# Editing a nanobody against a Trichophyton protease

The target is probable neutral protease 2 homolog TRV_06370 from Trichophyton verrucosum.

Target sequence: SNIVTSSCRGSQLRVLQTALSNSARLSRAAASAAQRNPSKMREYFKTADSRTVQKVASRFLSVARESSSGSTGRTTYYCNDNRGGCHPGVLAYTLPSKNQVFNCPSYYQLPALNNRCHGQDQATTTLHELTHNPAVVTPFCEDLGYGYQRVSALPASKAIQNADTYSLFANGM

Starting nanobody, numbered sequentially along the chain: QLQLVESGGGLVQAGGSMRLSCAASRNIDDYYVGWHRQAPGKQRELVAKIFDGSTDYADSVKGRFTISRDNTKNTVYLQMNSLKVEDTAVYYCAAKLPGESFLYWGQGTQVTVSS

Folding the sequences together gives this model.
Amino acid sequence: SNIVTSSCRGSQLRVLQTALSNSARLSRAAASAAQRNPSKMREYFKTADSRTVQKVASRFLSVARESSSGSTGRTTYYCNDNRGGCHPGVLAYTLPSKNQVFNCPSYYQLPALNNRCHGQDQATTTLHELTHNPAVVTPFCEDLGYGYQRVSALPASKAIQNADTYSLFANGM
Amino acid sequence: QLQLVESGGGLVQAGGSMRLSCAASRNIDDYYVGWHRQAPGKQRELVAKIFDGSTDYADSVKGRFTISRDNTKNTVYLQMNSLKVEDTAVYYCAAKLPGESFLYWGQGTQVTVSS
Repeated sequence: SNIVTSSCRGSQLRVLQTALSNSARLSRAAASAAQRNPSKMREYFKTADSRTVQKVASRFLSVARESSSGSTGRTTYYCNDNRGGCHPGVLAYTLPSKNQVFNCPSYYQLPALNNRCHGQDQATTTLHELTHNPAVVTPFCEDLGYGYQRVSALPASKAIQNADTYSLFANGM
Repeated sequence: QLQLVESGGGLVQAGGSMRLSCAASRNIDDYYVGWHRQAPGKQRELVAKIFDGSTDYADSVKGRFTISRDNTKNTVYLQMNSLKVEDTAVYYCAAKLPGESFLYWGQGTQVTVSS
């Protein structure tokens, strides 16, 4: 991601750089898990058929490339609310037509990584938002359900297009 | 702040048609936009939604209602055909950005279908 230096300074810049580094590592591990762990594929994506495995793995690898892309990236990342999308409890948001991601104040109250299975953290929030960007995931993901319980109830056709399915898969130990 | 204004509601006979409009105060290209309705004594329910070119409908309205958008006018439409008495409700436009759980709401427009 192209980090906007007028928006991202000091500790916010360091937090975002760490989150992107962790997002890349988690996404690479998730791509491998999609290919090697059919039980996990069935748990989150409701199928382990080879076409879905290849699609999910490819999407995680694309997130990993974008997370580590720096100035050559196809997404633009803001550390603050430049477009007025933040509200209480919102961690981040995306403008898909512009491939732009914005962190909200609540994002900075999260840990960099959460050791608890499905715990919220900065890394998986950033991973989640990148799936809303058509330069990264095509077709880009929607928000059809949040959290493990709701995500587990989605059928395969919806799970494949749900942003939080990817972030929970990556953070599900 | 995004503002949404619905129009086009009113009285219509069963079997008739009506088109609702939702005018947005700014560009809504990146918003999920949906029509919800609330009949007397009932909970508000999603009727139709559009995001990019993708649409989705409640089972009770499939084949009768069509959601569309004109981004040059920042407007979303609900075309309602083959109207039934049970479609009587206040219809609300709602919008959200990806990543958010917050919804912007319009004030609603009454649709009344008489037998």

All structures and binding effects described here are predicted by computation, not measured in a laboratory.

## L97K+E100D+F102L

How does L97K+E100D+F102L compare with the starting nanobody, the initial working design? Predicted binding is greatly reduced. The mutant cannot be placed reliably, so its contacts are unknown. Binder Leu97 originally rests against target Tyr93 and Leu95, a hydrophobic patch that may suit a charged lysine poorly.

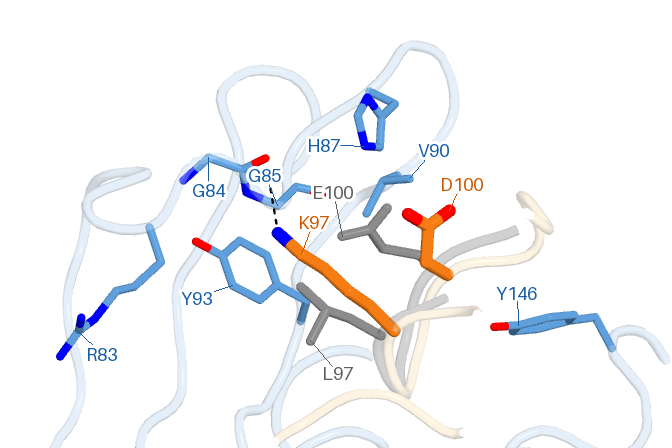
E100D and L97K near target Val90 and Tyr93, with old side chains gray, new ones orange and target residues blue. The close-ups each come from a single predicted structure, whose polar contacts are dashed; only those that persist from model to model count as bonds in the text.

## D29I+F102Y

What does D29I+F102Y do? It is expected to enhance affinity and becomes the working design. Binder Ile29 grazes target Ser97, where aspartate has no lasting contact, while binder Tyr102 lies against target His87 as phenylalanine does. These small differences do not explain the gain.

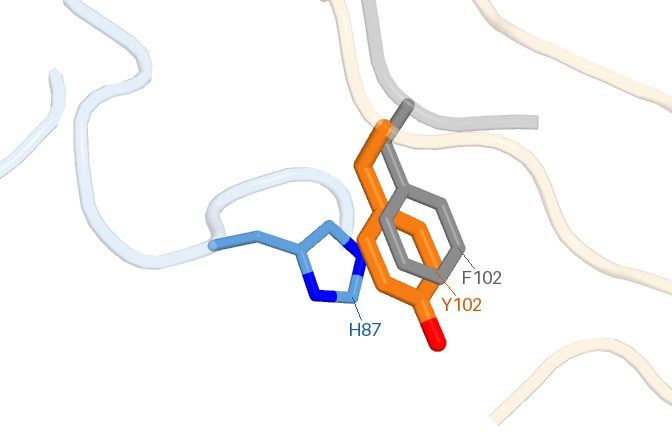
F102Y beside target His87.

## D52R+Y102I

How does D52R+Y102I fare? The predicted effect is negative, so neither edit is kept. Binder position 52 still touches target Phe140, and position 102 still touches target His87. The charge reversal or the lost aromatic ring could be responsible.

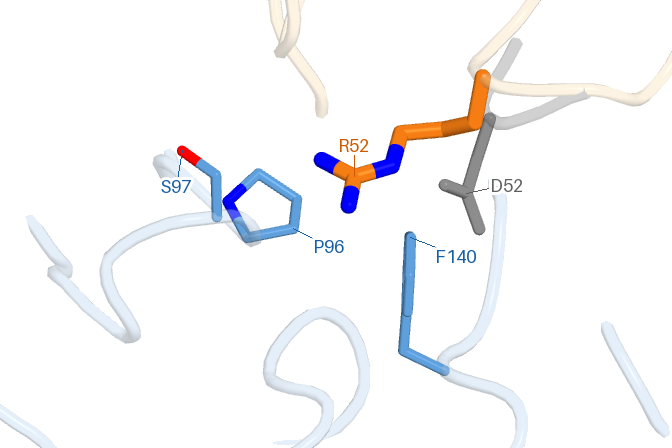
D52R near target Pro96, Ser97 and Phe140.

## F51I+L97P+E100S

What follows from F51I+L97P+E100S? Predicted binding is greatly improved, and all three edits carry forward. Binder Ile51 retains contact with target Phe140 and Glu142, while binder Pro97 keeps target Tyr93 but leaves Leu95. Binder position 100 trades contacts with target His87 and Val90 for a backbone hydrogen bond to Tyr146. Smaller side chains may let the loops settle better, though no edit is isolated.

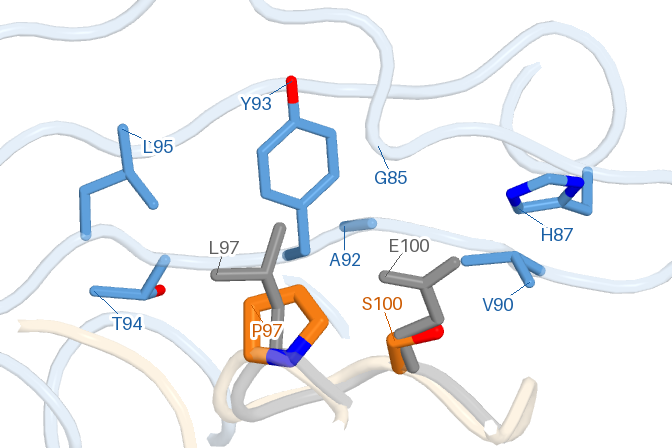
E100S and L97P near target His87, Val90, Tyr93 and Leu95.

## P97L+S100G

Does P97L+S100G matter? Predicted binding is essentially unchanged, and the working design stays. Binder Leu97 still meets target Tyr93, and binder Gly100 keeps the backbone bond to target Tyr146, which needs no side chain. Neither the proline ring nor the serine hydroxyl appears essential.

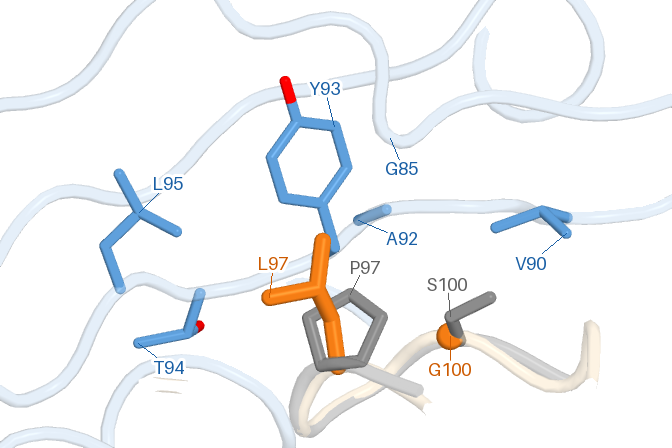
S100G and P97L near target Val90 and Tyr93.

## D52Y+Y102F

What is the effect of D52Y+Y102F? The pair is predicted to be harmful and is dropped. Binder Tyr52 keeps target Phe140, reaches Pro96 and hydrogen-bonds to the Ser97 backbone, while binder Phe102 remains against target His87. The added contacts leave the loss unexplained.

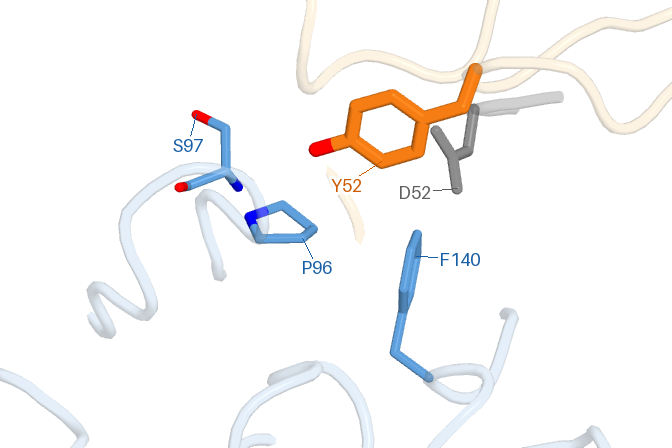
D52Y near target Pro96, Ser97 and Phe140.

## D30I+Y32K+K49L

Where does D30I+Y32K+K49L lead? It is expected to reduce affinity sharply and is discarded, with no dependable bound structure. In the working design, Asp30 hydrogen-bonds to target Ser97, Tyr32 bonds to the target Asp143 backbone, and Lys49 forms a salt bridge with target Glu142. Isoleucine and leucine cannot make such polar side-chain links, a plausible cause.

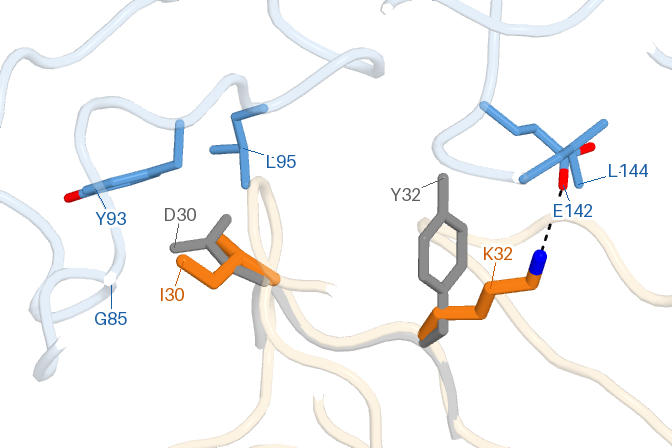
D30I and Y32K near target Tyr93, Leu95 and Glu142, with the old binder overlaid on the new pose.

## I51F+Y102I

How about I51F+Y102I? The predicted effect is strongly negative, so the working design stands. Both positions keep their partners, and binder Ile102 adds a backbone bond to target His87. However, the salt bridges from binder Lys49 and Asp56 to target Glu142 and Lys158 disappear. The bulkier Phe51 may displace its neighbors, although Ile102 could contribute.

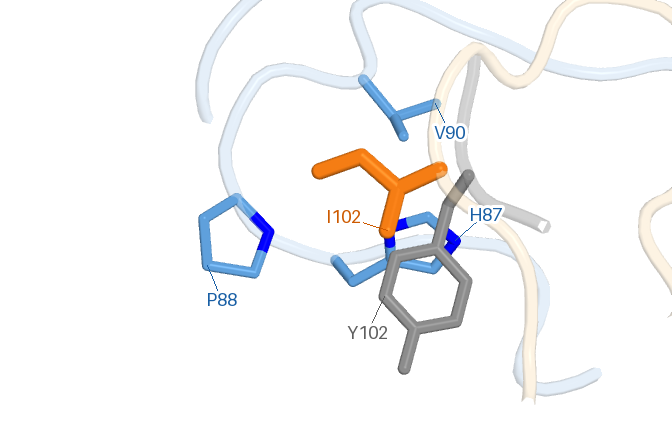
Y102I near target His87, Pro88 and Val90.

## I51T+S100Y

What happens with I51T+S100Y? Predicted binding is much reduced, and the mutant, whose placement is uncertain, is set aside. Threonine offers less hydrophobic surface to target Phe140, and tyrosine may crowd the spot where the binder Ser100 backbone bonds to target Tyr146.

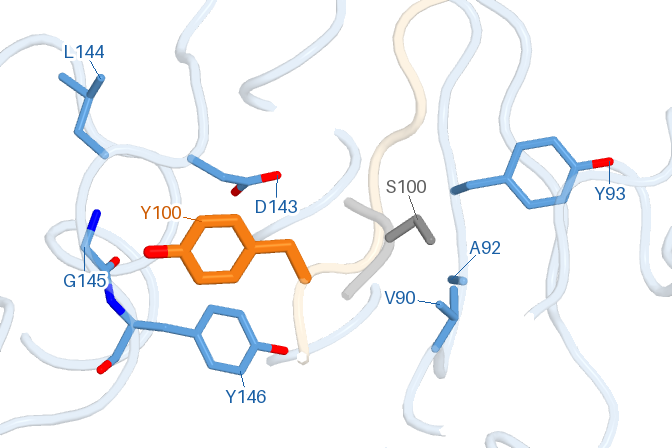
S100Y near target Val90, Asp143 and Tyr146.

## D52L+S101T

How does the binder respond to D52L+S101T? The edits are predicted to be helpful and join the working design. Binder Leu52 touches target Pro96 as well as Phe140, nonpolar partners that plausibly suit it. Binder Thr101 sits against target Tyr146, whereas serine only brushes Gly89 and Val90. Binder Asp30 also gains a salt bridge to target Lys98.

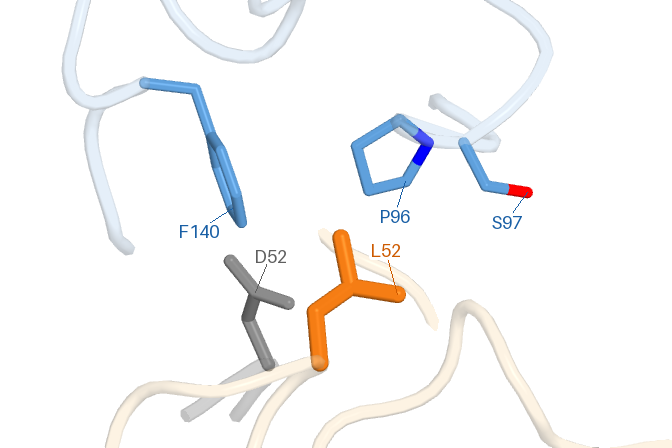
D52L near target Pro96, Ser97 and Phe140.

## L52Y+T101S

What comes of L52Y+T101S? It is expected to reduce affinity and is not kept. Binder Tyr52 retains leucine's partners and bonds to the target Ser97 backbone, but binder Ser101 loses target Tyr146. The bridge from binder Asp30 to target Lys98 also goes, and these losses may outweigh the gains.

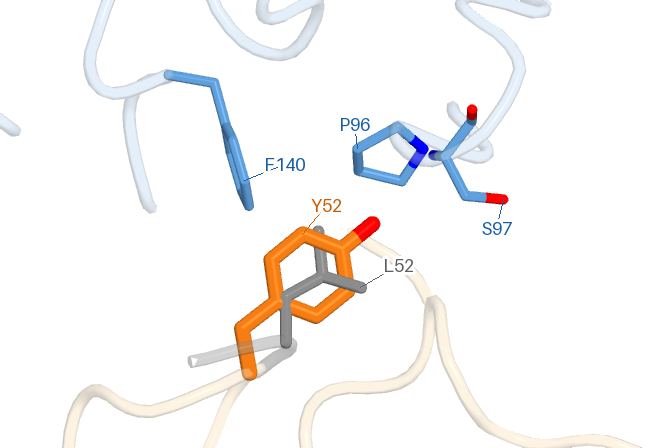
L52Y near target Pro96, Ser97 and Phe140.

## D56E+P97K

How does D56E+P97K perform? It is predicted to be very harmful and is dropped. Binder Glu56 preserves the bridge to target Lys158 but brings its negative charge near target Glu142. Binder Lys97 bonds to the target Arg83 backbone, yet lies along the hydrophobic Tyr93 and Leu95. Either charge may be poorly placed.

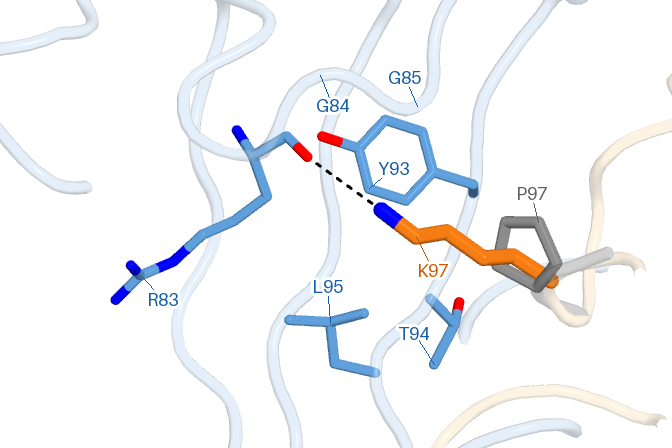
P97K near target Arg83, Tyr93 and Leu95.

## K96R+Y102F

What does K96R+Y102F change? It is predicted to be harmless, but is not adopted. Binder Arg96 conserves the positive charge and salt bridge to target Asp143, adding a bond to its backbone. Binder Phe102 stays on target His87. Losing the bond from binder Ser100 to target Tyr146 may offset any gain.

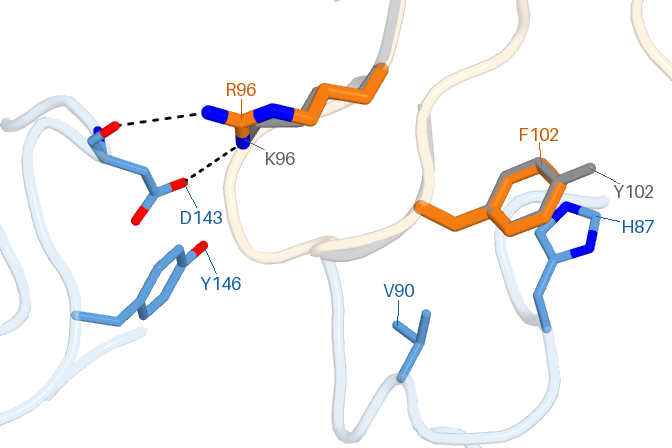
K96R and Y102F with target His87, Asp143 and Tyr146.

## Y32S+D56Q

What results from Y32S+D56Q? Predicted binding is about unchanged, and the working design remains. Binder Ser32 gives up tyrosine's contacts with target Glu142 and Asp143, and the uncharged binder Gln56 only skims target Lys158. The aromatic contact and the salt bridge both seem dispensable.

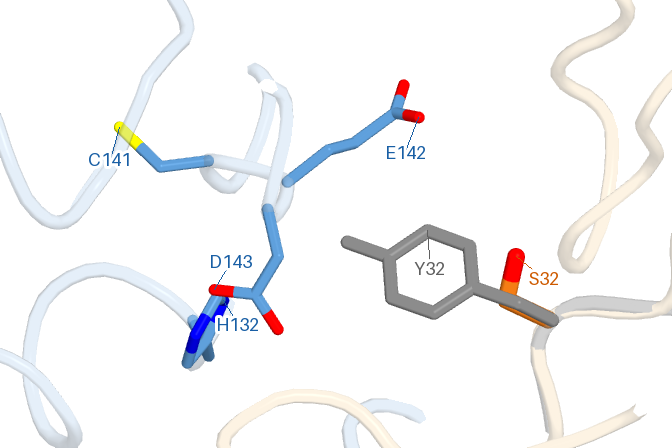
Y32S near target Glu142 and Asp143.

## R26Y+K49R

How does R26Y+K49R turn out? The predicted effect is negative, and both edits are left behind. Binder Tyr26 loses arginine's faint contact with target Arg83 and Gly84, while binder Arg49 maintains the bridge to target Glu142. Hydrogen bonds from binder Ser100 and Tyr104 to target Tyr146 and Gly84 vanish, perhaps reflecting a shifted fit.

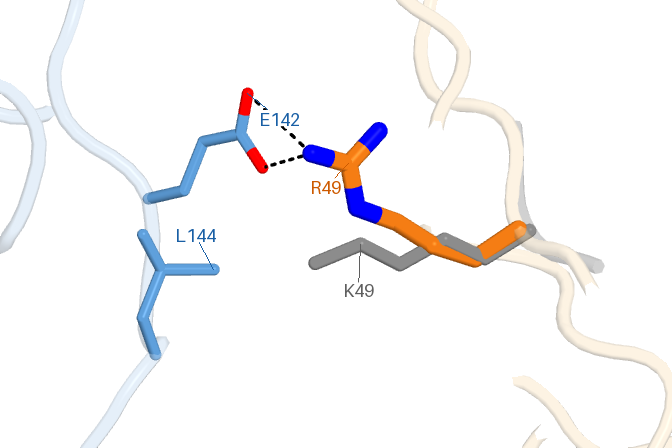
K49R near target Glu142 and Leu144.

## T101S+Y102F

Does T101S+Y102F make a difference? Predicted binding is reduced, so the working design holds. Binder Ser101 only grazes target Tyr146, while binder Phe102 keeps target His87. Since Y102F is tolerated alongside K96R, threonine's missing methyl group is the likelier cause.

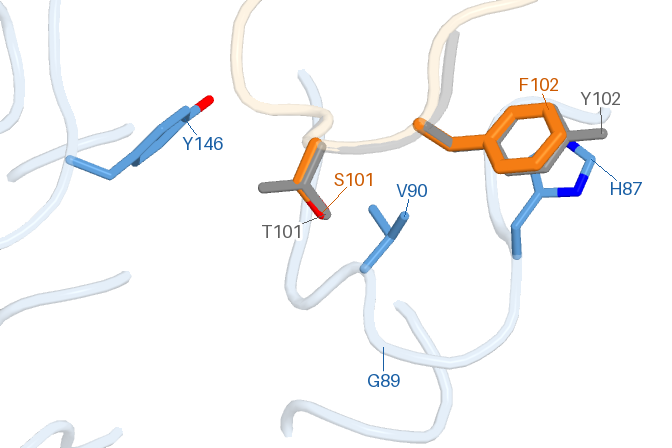
T101S and Y102F with target His87, Val90 and Tyr146.

## D30Q+S100W

What about D30Q+S100W? It is expected to reduce affinity greatly and is discarded, with no trustworthy pose. Glutamine cannot reproduce the salt bridge from binder Asp30 to target Lys98, and tryptophan, like tyrosine, may be too bulky at binder position 100.

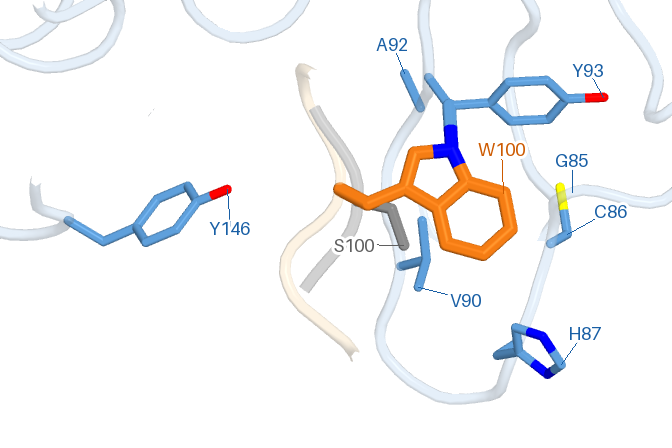
S100W near target His87, Val90 and Tyr146.

## P98Q+G99N+Y102S

What does P98Q+G99N+Y102S bring? The predicted effect is strongly negative, and the mutant, which cannot be positioned reliably, is dropped. In the working design, the backbones of Pro98 and Gly99 bond to target Thr94, His132 and Asp143. Replacing them may reshape the loop, while serine removes the ring that meets target His87.

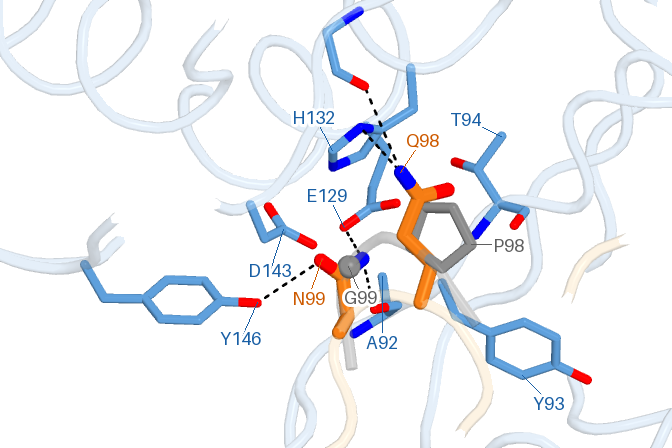
G99N and P98Q near target Thr94, His132 and Asp143.

## The resulting design

The best design carries D29I+F51I+D52L+L97P+E100S+S101T+F102Y, and its predicted binding is greatly improved over the start.

Its sequence: QLQLVESGGGLVQAGGSMRLSCAASRNIIDYYVGWHRQAPGKQRELVAKIILGSTDYADSVKGRFTISRDNTKNTVYLQMNSLKVEDTAVYYCAAKPPGSTYLYWGQGTQVTVSS

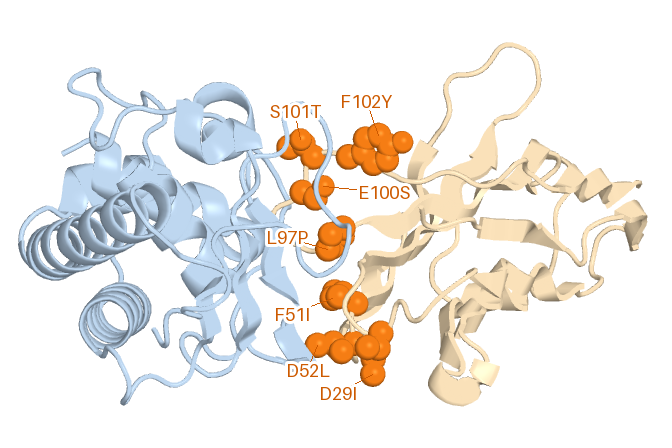
The whole final complex, with the target pale blue, the binder pale orange and side chains that differ from the start as orange spheres.

Because every mutant combines edits, preferences at single positions are inferences. In the binder's CDR3 loop, the predictions favor Pro98 and Gly99 for backbone bonding, a positive residue at 96 for target Asp143, and proline or leucine at 97 for target Tyr93. They also favor a small residue at 100 and threonine at 101 beside target Tyr146, with an aromatic ring at 102 against target His87.

Elsewhere in the binder, they favor Asp30 for target Ser97 and Lys98, Lys49 for target Glu142, and aliphatic side chains at 51 and 52 around target Phe140. Binder positions 32 and 56 tolerate serine and glutamine together. The predictions argue against lysine at 97, large rings at 100, phenylalanine or threonine at 51, tyrosine or arginine at 52, and isoleucine or serine at 102.